A nanobody against an Acb2/Tad1 hairpin domain-containing protein

The target was an Acb2/Tad1 hairpin domain-containing protein from Bippervirus, possibly a single domain of the full protein.

Target sequence: MYSTQQSSEDIQRRFGEVEDDQRVKAYLLAGKVTELAHYLDATLPPGRDKALALTHLEDVLGRGVRALQRGGK

The site was a largely helical surface that mixed hydrophobic patches with charged side chains. The binder was a nanobody (VHH) of 113 residues.

Starting sequence: QVQLVESGGGLVQPGRSLRLSCAASGYPLRYSSIAWYRQAPGKQRELVASISFTGETNYADSVKGRFTISRDNGKNTVYLQMNSLKPEDTAVYYCNVLYNPYWGQGTQVTVSS

Modelled complex:
Amino acid sequence: MYSTQQSSEDIQRRFGEVEDDQRVKAYLLAGKVTELAHYLDATLPPGRDKALALTHLEDVLGRGVRALQRGGK
Amino acid sequence: QVQLVESGGGLVQPGRSLRLSCAASGYPLRYSSIAWYRQAPGKQRELVASISFTGETNYADSVKGRFTISRDNGKNTVYLQMNSLKPEDTAVYYCNVLYNPYWGQGTQVTVSS
């Protein structure tokens, strides 16, 4: 019982790395998400809908990064 | 442009603890996803831990159970608590906003007898 070590469980976890040519797009996307999160926090009254909006906004970032990683497939 | 400053590194014996700090001035970290990275001599920089802006954390397998990332929004600071340090943890540690291409100077952690 001996497994080869070339691990490919690396790095592509939730907000994993992107290729260098896509990194600027990911950086700008993350920045826009952050700006919108600040706006929602400042503008929306406290409550469940505000919390959900911020959670969904994080999912937007995750999906956007995944799209950059996959090149649209 | 985000400017983050790492601090808290030092020389410690195996099995000891250190807490690293990552502070920003003029840039609220509350809704940023922040990560700690490390780079040992001759190796590529690697992701160690991350905290999303909703507070979800992720860790590299090599540090799970020993390292804890946290955020104090009141102090605009992200921490990396490093317990049970091993010689393999020796590296320069950097914090950064995810995907930001601009790196700080980092803080050296050396685990040695």

Residues are numbered sequentially along each chain, without an antibody numbering scheme. Structures and outcomes were computed rather than measured, with each mutation's effect judged from how a structure predictor scored the interface.

Initially, the nanobody's first binding loop, CDR1, lay against target Thr34, His38 and Asp41. CDR2 gathered around target Glu58, while CDR3 reached target Phe15 and Tyr27. Each design was made from the best one so far, called the current lead.

1. With Arg30Lys in CDR1 and Ser50Ile in CDR2, the modelled interface improved over the start, and this design became the current lead. Lys30 kept the arginine's salt bridge to target Asp41 and added a backbone hydrogen bond with target His38. Ser50 had lacked a stable partner, whereas Ile50 rested against target Ile11 and Phe15. Covering that hydrophobic patch plausibly helped, although either mutation could have contributed.

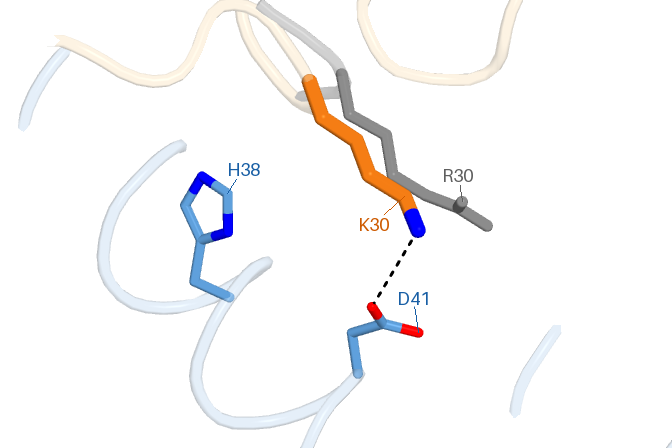
Arg30Lys is shown beside target His38 and Asp41, with the old side chain gray, the new one orange and target residues blue. Here and below, any dashes link polar atoms that lie close in one sampled model; the description keeps to bonds found in a majority of the models.

2. Tyr31Glu and Ser33Arg, both in CDR1, gave a design predicted to bind far worse than the current lead. Tyr31 had hydrogen-bonded to target Asp41, made a backbone hydrogen bond with target Thr34, and packed against target Ala37, His38 and Leu54. Ser33 had only grazed target Glu58. The variant could not be placed reliably, but trading a ring for a negative charge beside target Asp41 seemed a likely cost.

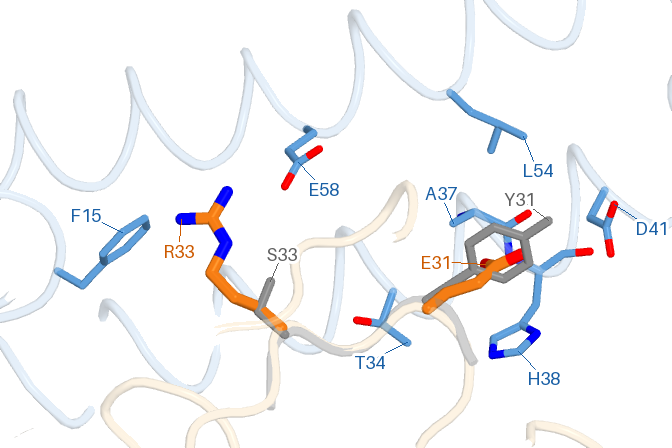
Tyr31Glu and Ser33Arg are overlaid on the earlier pose, near target His38, Asp41 and Glu58.

3. Combining Tyr31Lys with the CDR3 mutations Val97Phe and Asn100Asp was predicted to be severely damaging. Asn100 had leaned on target Tyr27, which Val97 only brushed. Lysine could in principle pair with target Asp41, but it lacks tyrosine's broad packing face. No dependable binding geometry emerged to show which mutation mattered most.

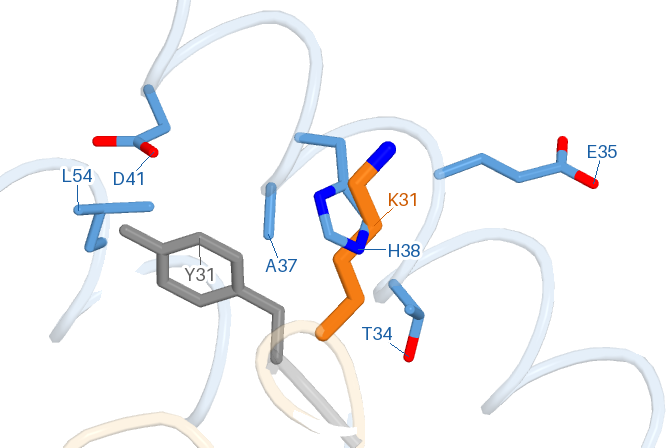
Tyr31Lys is laid onto the earlier pose, among target Thr34, His38, Asp41 and Leu54.

4. The design carrying Ser32Asn in CDR1 and Asn100Tyr in CDR3 was far inferior by the score. Ser32 had lightly touched target Thr34, and Asn100 had sat against target Tyr27. Both replacements were larger, so crowding was one possibility, though the new arrangement was too uncertain to confirm it.

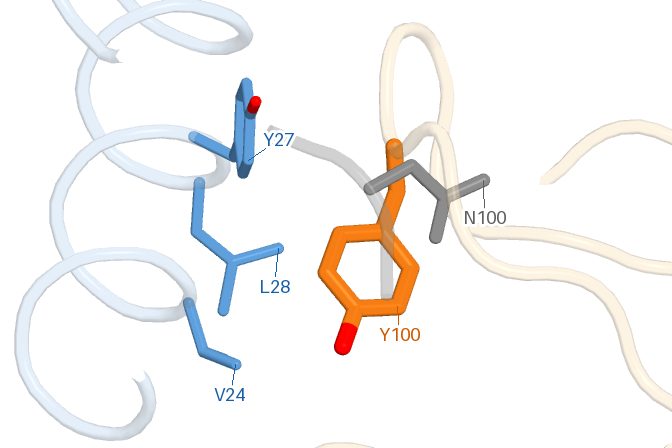
Asn100Tyr is shown with target Val24, Tyr27 and Leu28.

5. After Ile50Ser and Thr54Ile in CDR2, the modelled interface deteriorated sharply, with no trustworthy pose. The reversion removed the side chain that had covered target Ile11 and Phe15, while Thr54Ile removed a hydroxyl that had hydrogen-bonded to target Glu58. The starting design had carried Ser50 with a smaller deficit, which cast suspicion on Thr54Ile without isolating it.

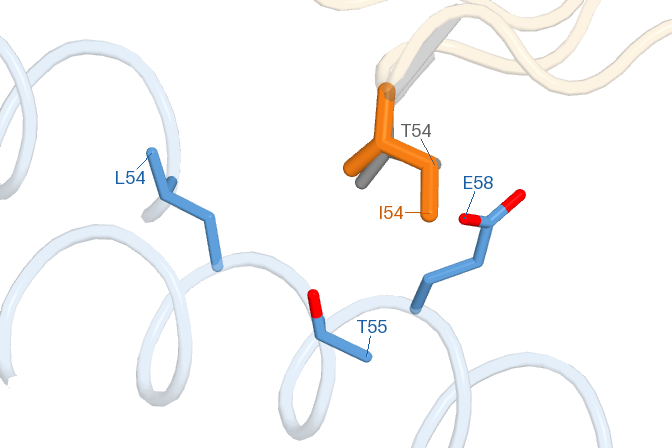
Thr54Ile is superimposed on the earlier pose, beside target Leu54, Thr55 and Glu58.

6. Tyr31Phe in CDR1 with Phe53Asp in CDR2 produced a design predicted to bind much worse. Phe31 kept the ring but lacked the hydroxyl for bonding to target Asp41. Phe53 had nestled against target Val33, Leu57 and Glu58, and hydrophobic surface beside an acid would probably be a poor home for aspartate. With the variant's position unresolved, both explanations remained inferences.

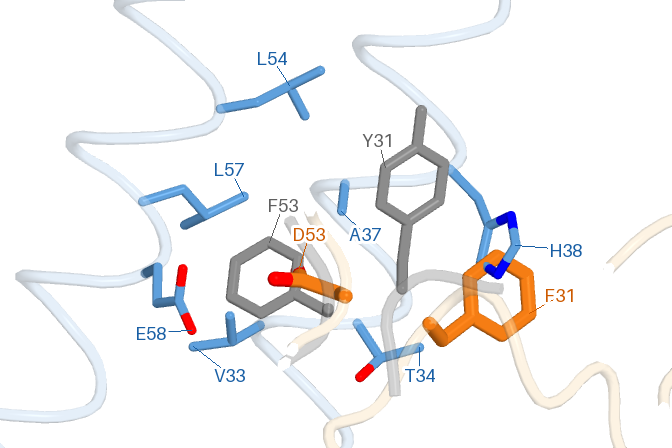
Tyr31Phe and Phe53Asp are overlaid on the earlier pose, with target Val33, His38, Leu57 and Glu58.

7. Lys30Arg in CDR1, together with Phe53His and Asn58Glu in CDR2, was inferior by the score. Its contacts could not be assigned reliably. Both lysine and arginine at binder position 30 had previously paired with target Asp41, so the other mutations looked more suspect. Histidine made the ring facing target Val33 and Leu57 more polar, and glutamate put a charge where binder Asn58 had met target Ile11 and Phe15.

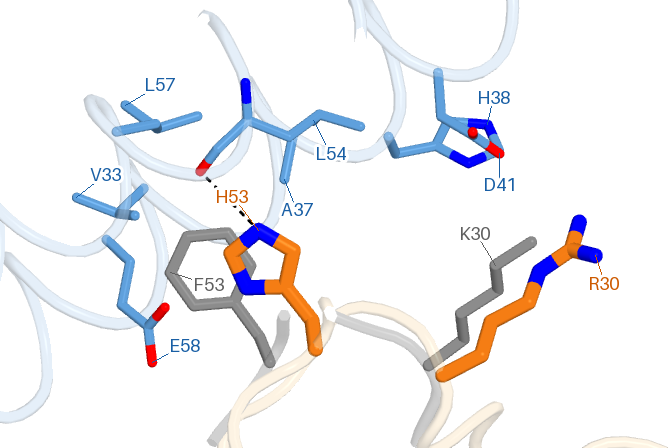
Phe53His and Lys30Arg appear with target Val33, His38, Asp41 and Leu57.

8. Ser32Phe in CDR1 plus Thr54Phe and Asn58Asp in CDR2 was predicted to be damaging. A large ring replaced the serine near target Thr34, another replaced the threonine bonded to target Glu58, and an acid replaced the amide beside target Ile11 and Phe15. A lost hydrogen bond or a poorly solvated charge might have been responsible, but no settled pose was available to check.

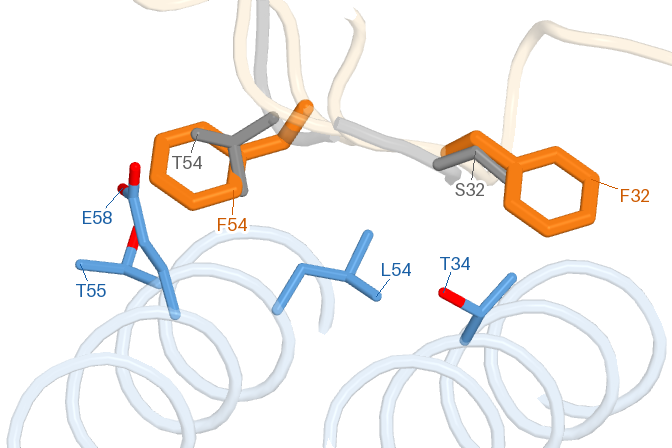
Thr54Phe and Ser32Phe are drawn with target Thr34, Leu54, Thr55 and Glu58.

9. With Ser32Phe, Ile50Ser and Leu98Arg, one in each loop, the modelled interface deteriorated. Binder Ile50 and Leu98 had both pressed on target Phe15, and their polar replacements probably suited that ring less well. Phe32 also added bulk near target Thr34. Where this variant would sit remained unclear.

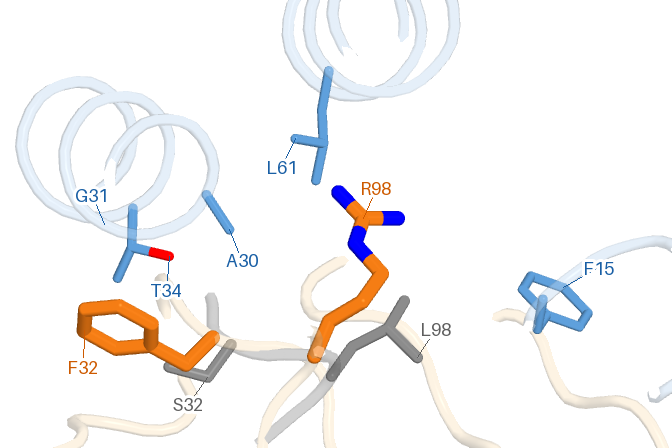
Ser32Phe and Leu98Arg are laid onto the earlier pose, near target Phe15, Thr34 and Leu61.

10. Pairing Tyr31Lys in CDR1 with Leu98Val in CDR3 gave a design far inferior by the score. It again lacked the ring that had lain against target Ala37, His38 and Leu54, and the shorter valine may have fallen short of target Phe15. Lost packing was a reasonable guess, although the prediction offered no firm placement.

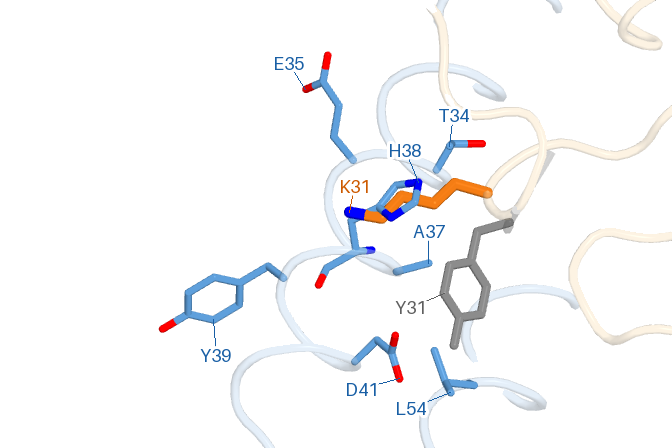
Tyr31Lys is superimposed on the earlier pose, beside target Ala37, His38, Asp41 and Leu54.

11. Tyr31Gly, Asn58Asp and Val97Thr, spread across the three loops, were together predicted to be highly damaging. Glycine left no side chain to fill the space by target His38 and Asp41, and may have loosened CDR1. The other mutations added charge near target Ile11 and Phe15 and polarity near target Tyr27. The resulting contacts could not be established.

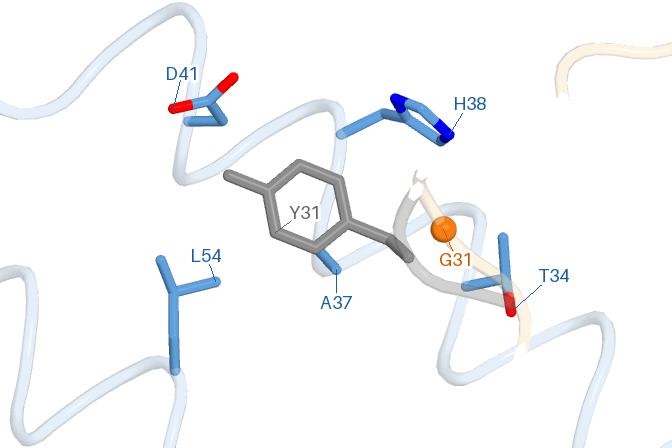
Tyr31Gly is overlaid on the earlier pose, with target Thr34, Ala37, His38 and Asp41.

12. The design with Tyr31Val in CDR1, Tyr59Ile in CDR2 and Tyr99Ser in CDR3 was predicted to bind far worse. Tyr59 had only skimmed target Ile11, but Tyr99 had lain among target Val18, Ala26, Tyr27 and Val65, with a backbone hydrogen bond to target Arg23. No reliable pose emerged, and losing the well-packed binder rings at positions 31 and 99 seemed the likeliest cause.

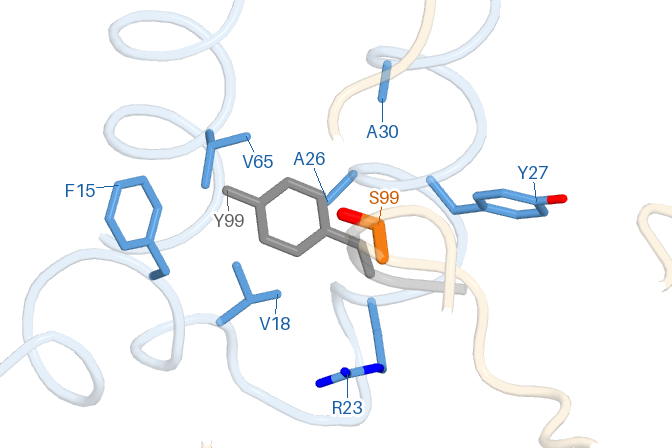
Tyr99Ser is laid onto the earlier pose, among target Val18, Ala26, Tyr27 and Val65.

13. When Asn58Leu in CDR2 accompanied Tyr99Ser in CDR3, the modelled interface deteriorated greatly and the binding geometry became uncertain. Leucine seemed chemically compatible with target Ile11 and Phe15, whereas serine could hardly span the surface that Tyr99 had covered. Since binder Tyr31 was intact here, this suggested a role for Tyr99, though it did not clear Asn58Leu.

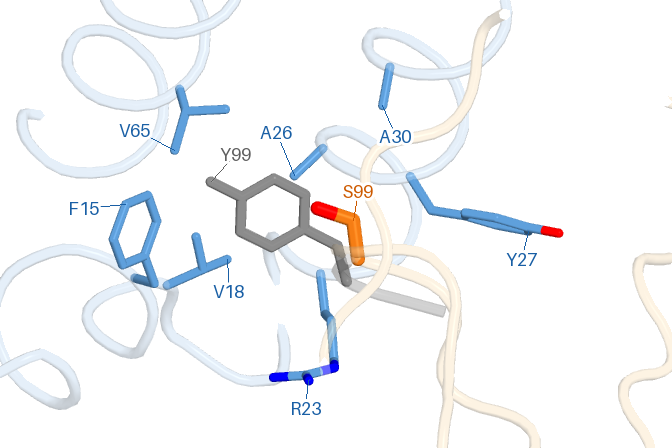
Tyr99Ser is shown on the earlier pose, near target Val18, Arg23, Tyr27 and Val65.

14. Ile50Leu in CDR2, with Tyr99Phe and Pro101Ala in CDR3, was much inferior by the score. Leucine moved a branch point next to target Ile11 and Phe15, phenylalanine dropped the hydroxyl from the ring near target Val18, and alanine replaced a rigid proline against target Tyr27. Shape or loop stiffness may have mattered, but without a credible new pose, the contacts did not explain so large a loss.

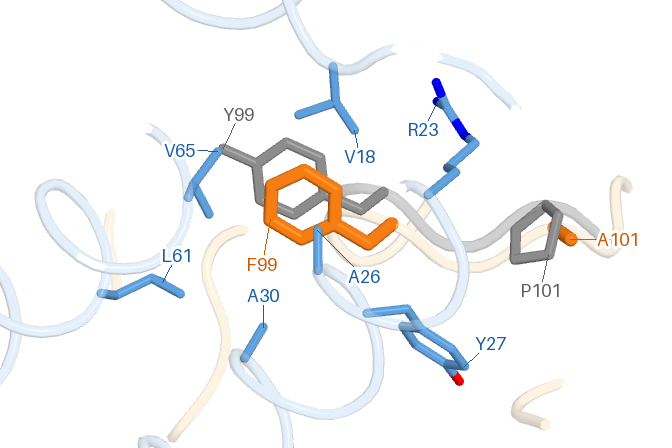
Tyr99Phe and Pro101Ala are superimposed on the earlier pose, with target Val18, Ala26, Tyr27 and Val65.

15. Ser33Asn in CDR1, Ser52Thr in CDR2 and Asn100Ser in CDR3 were jointly predicted to be advantageous, and all three entered the current lead. Thr52 kept serine's hydrogen bond to target Glu58 and added packing against that residue and target Phe15, plausibly through its extra methyl group. Binder residue 33 exchanged a glancing contact with target Glu58 for equally light ones with target Phe15 and Leu61. Ser100 stayed against target Tyr27, which lost its packing with binder Tyr99 but gained a hydrogen bond from binder Tyr102. In the nanobody's framework, Tyr37 now touched target Glu17 and Arg45 formed a salt bridge with it, so the benefit may have been widely distributed.

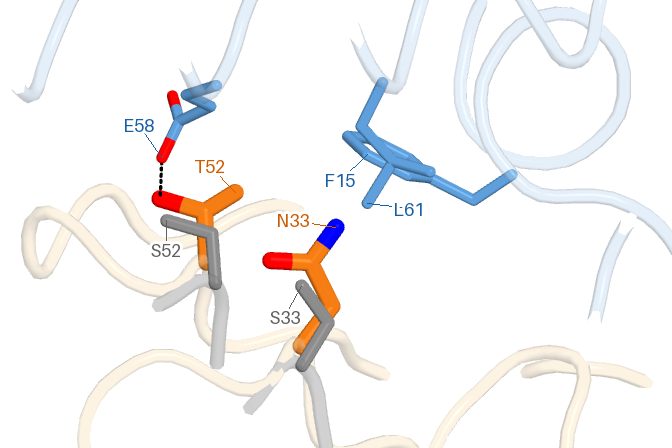
Ser52Thr and Ser33Asn appear beside target Phe15, Glu58 and Leu61.

16. Ile50Arg in CDR2 and Tyr102Arg in CDR3 yielded a design predicted to bind far worse than the current lead. Arg50 still met target Phe15 but no longer Ile11, and Arg102 lost the tyrosine's hydrogen bond and packing with target Tyr27. The nanobody shifted, separating its Tyr37 and Arg45 from target Glu17 and its Thr52 from target Phe15. Long, charged side chains apparently fitted one or both patches poorly.

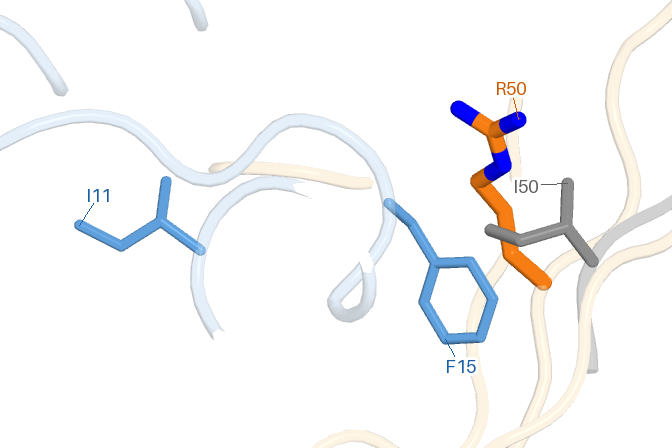
Ile50Arg is drawn with target Ile11 and Phe15.

17. With Lys30Arg in CDR1 and Glu56Asn in CDR2, the design was superior by the score and became the current lead. Binder Glu56 had formed a salt bridge with target Arg14 but had also sat near the like charge of target Glu58, which neutral Asn56 merely brushed. Arg30 held no lasting contact, giving up lysine's bonds to target His38 and Asp41, while binder Phe53 gained packing against target Leu54. Relief of repulsion may have outweighed the lost salt bridges, although Glu56Asn was not tested alone.

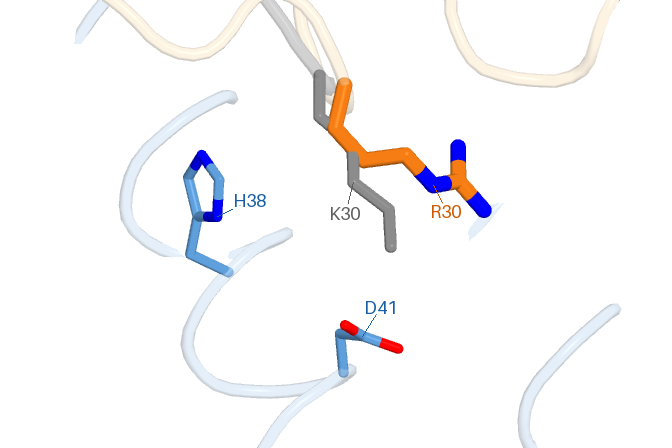
Lys30Arg is shown near target His38 and Asp41.

18. Following Tyr31Arg in CDR1 and Thr52Arg in CDR2, the modelled interface deteriorated. Arg31 formed a salt bridge with target Asp41, but lost tyrosine's contacts with target Thr34, Ala37 and Leu54 and approached target Lys50. Arg52 kept threonine's packing and paired with target Glu58, yet lay near target Arg14. Hydrogen bonds from binder Phe53 to target Glu58 and binder Asp61 to target Ser8 were lost, while binder Arg30 and Leu47 gained backbone bonds to target His38 and Gln12, respectively. Neighbouring positive charges and lost packing probably cost more than the new pairs returned.

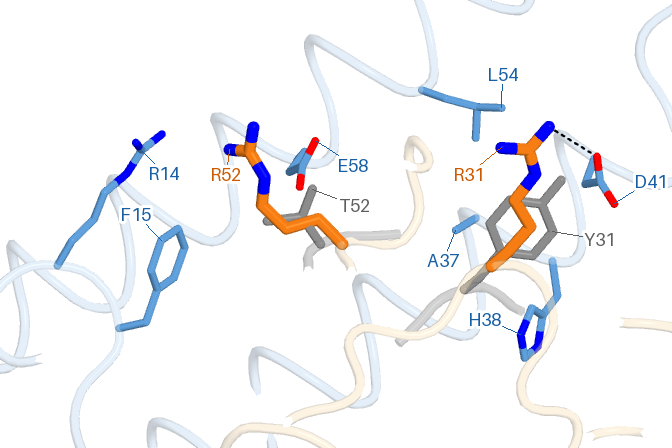
Tyr31Arg and Thr52Arg appear with target Arg14, Phe15, Asp41 and Glu58.

Design 17 was the best overall. It was predicted to bind far better than the start, with a confidently modelled interface. It carried Ser33Asn, Ser50Ile, Ser52Thr, Glu56Asn and Asn100Ser, binder position 30 having returned to arginine.

Final sequence: QVQLVESGGGLVQPGRSLRLSCAASGYPLRYSNIAWYRQAPGKQRELVAIITFTGNTNYADSVKGRFTISRDNGKNTVYLQMNSLKPEDTAVYYCNVLYSPYWGQGTQVTVSS

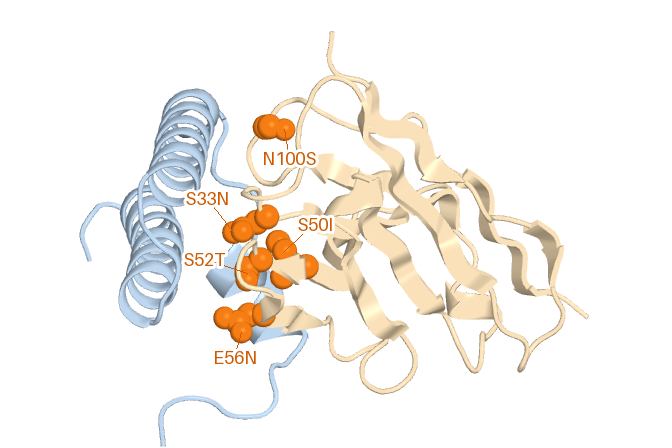
The whole final complex is shown with the target pale blue, the binder pale orange and side chains that differ from the start as orange spheres.

Because mutations always came in groups, the preferences at individual positions remained inferences. The predictions favored aromatic anchors in each binder loop: Tyr31 against target His38 and Asp41, Phe53 against target Val33 and Leu57, and Tyr99 against target Ala26 and Val65. Every design that replaced one of them fared worse.

Around target Phe15, the predictions favored uncharged packing from binder Ile50, Thr52, Asn58 and Leu98. Target Glu58 was best served by small hydroxyl-bearing residues at binder positions 52 and 54, with a neutral neighbour at 56, while target Tyr27 suited binder Ser100, Pro101 and Tyr102. Unmutated framework residues also supported the final interface, including Tyr37 and Arg45 at target Glu17, Leu47 at target Ile11 and Phe15, and Asp61 at target Ser8.

The changes to avoid, by these predictions, were removing the aromatic anchors, putting charge against the hydrophobic patches, and sacrificing close packing for a salt bridge beside a like charge.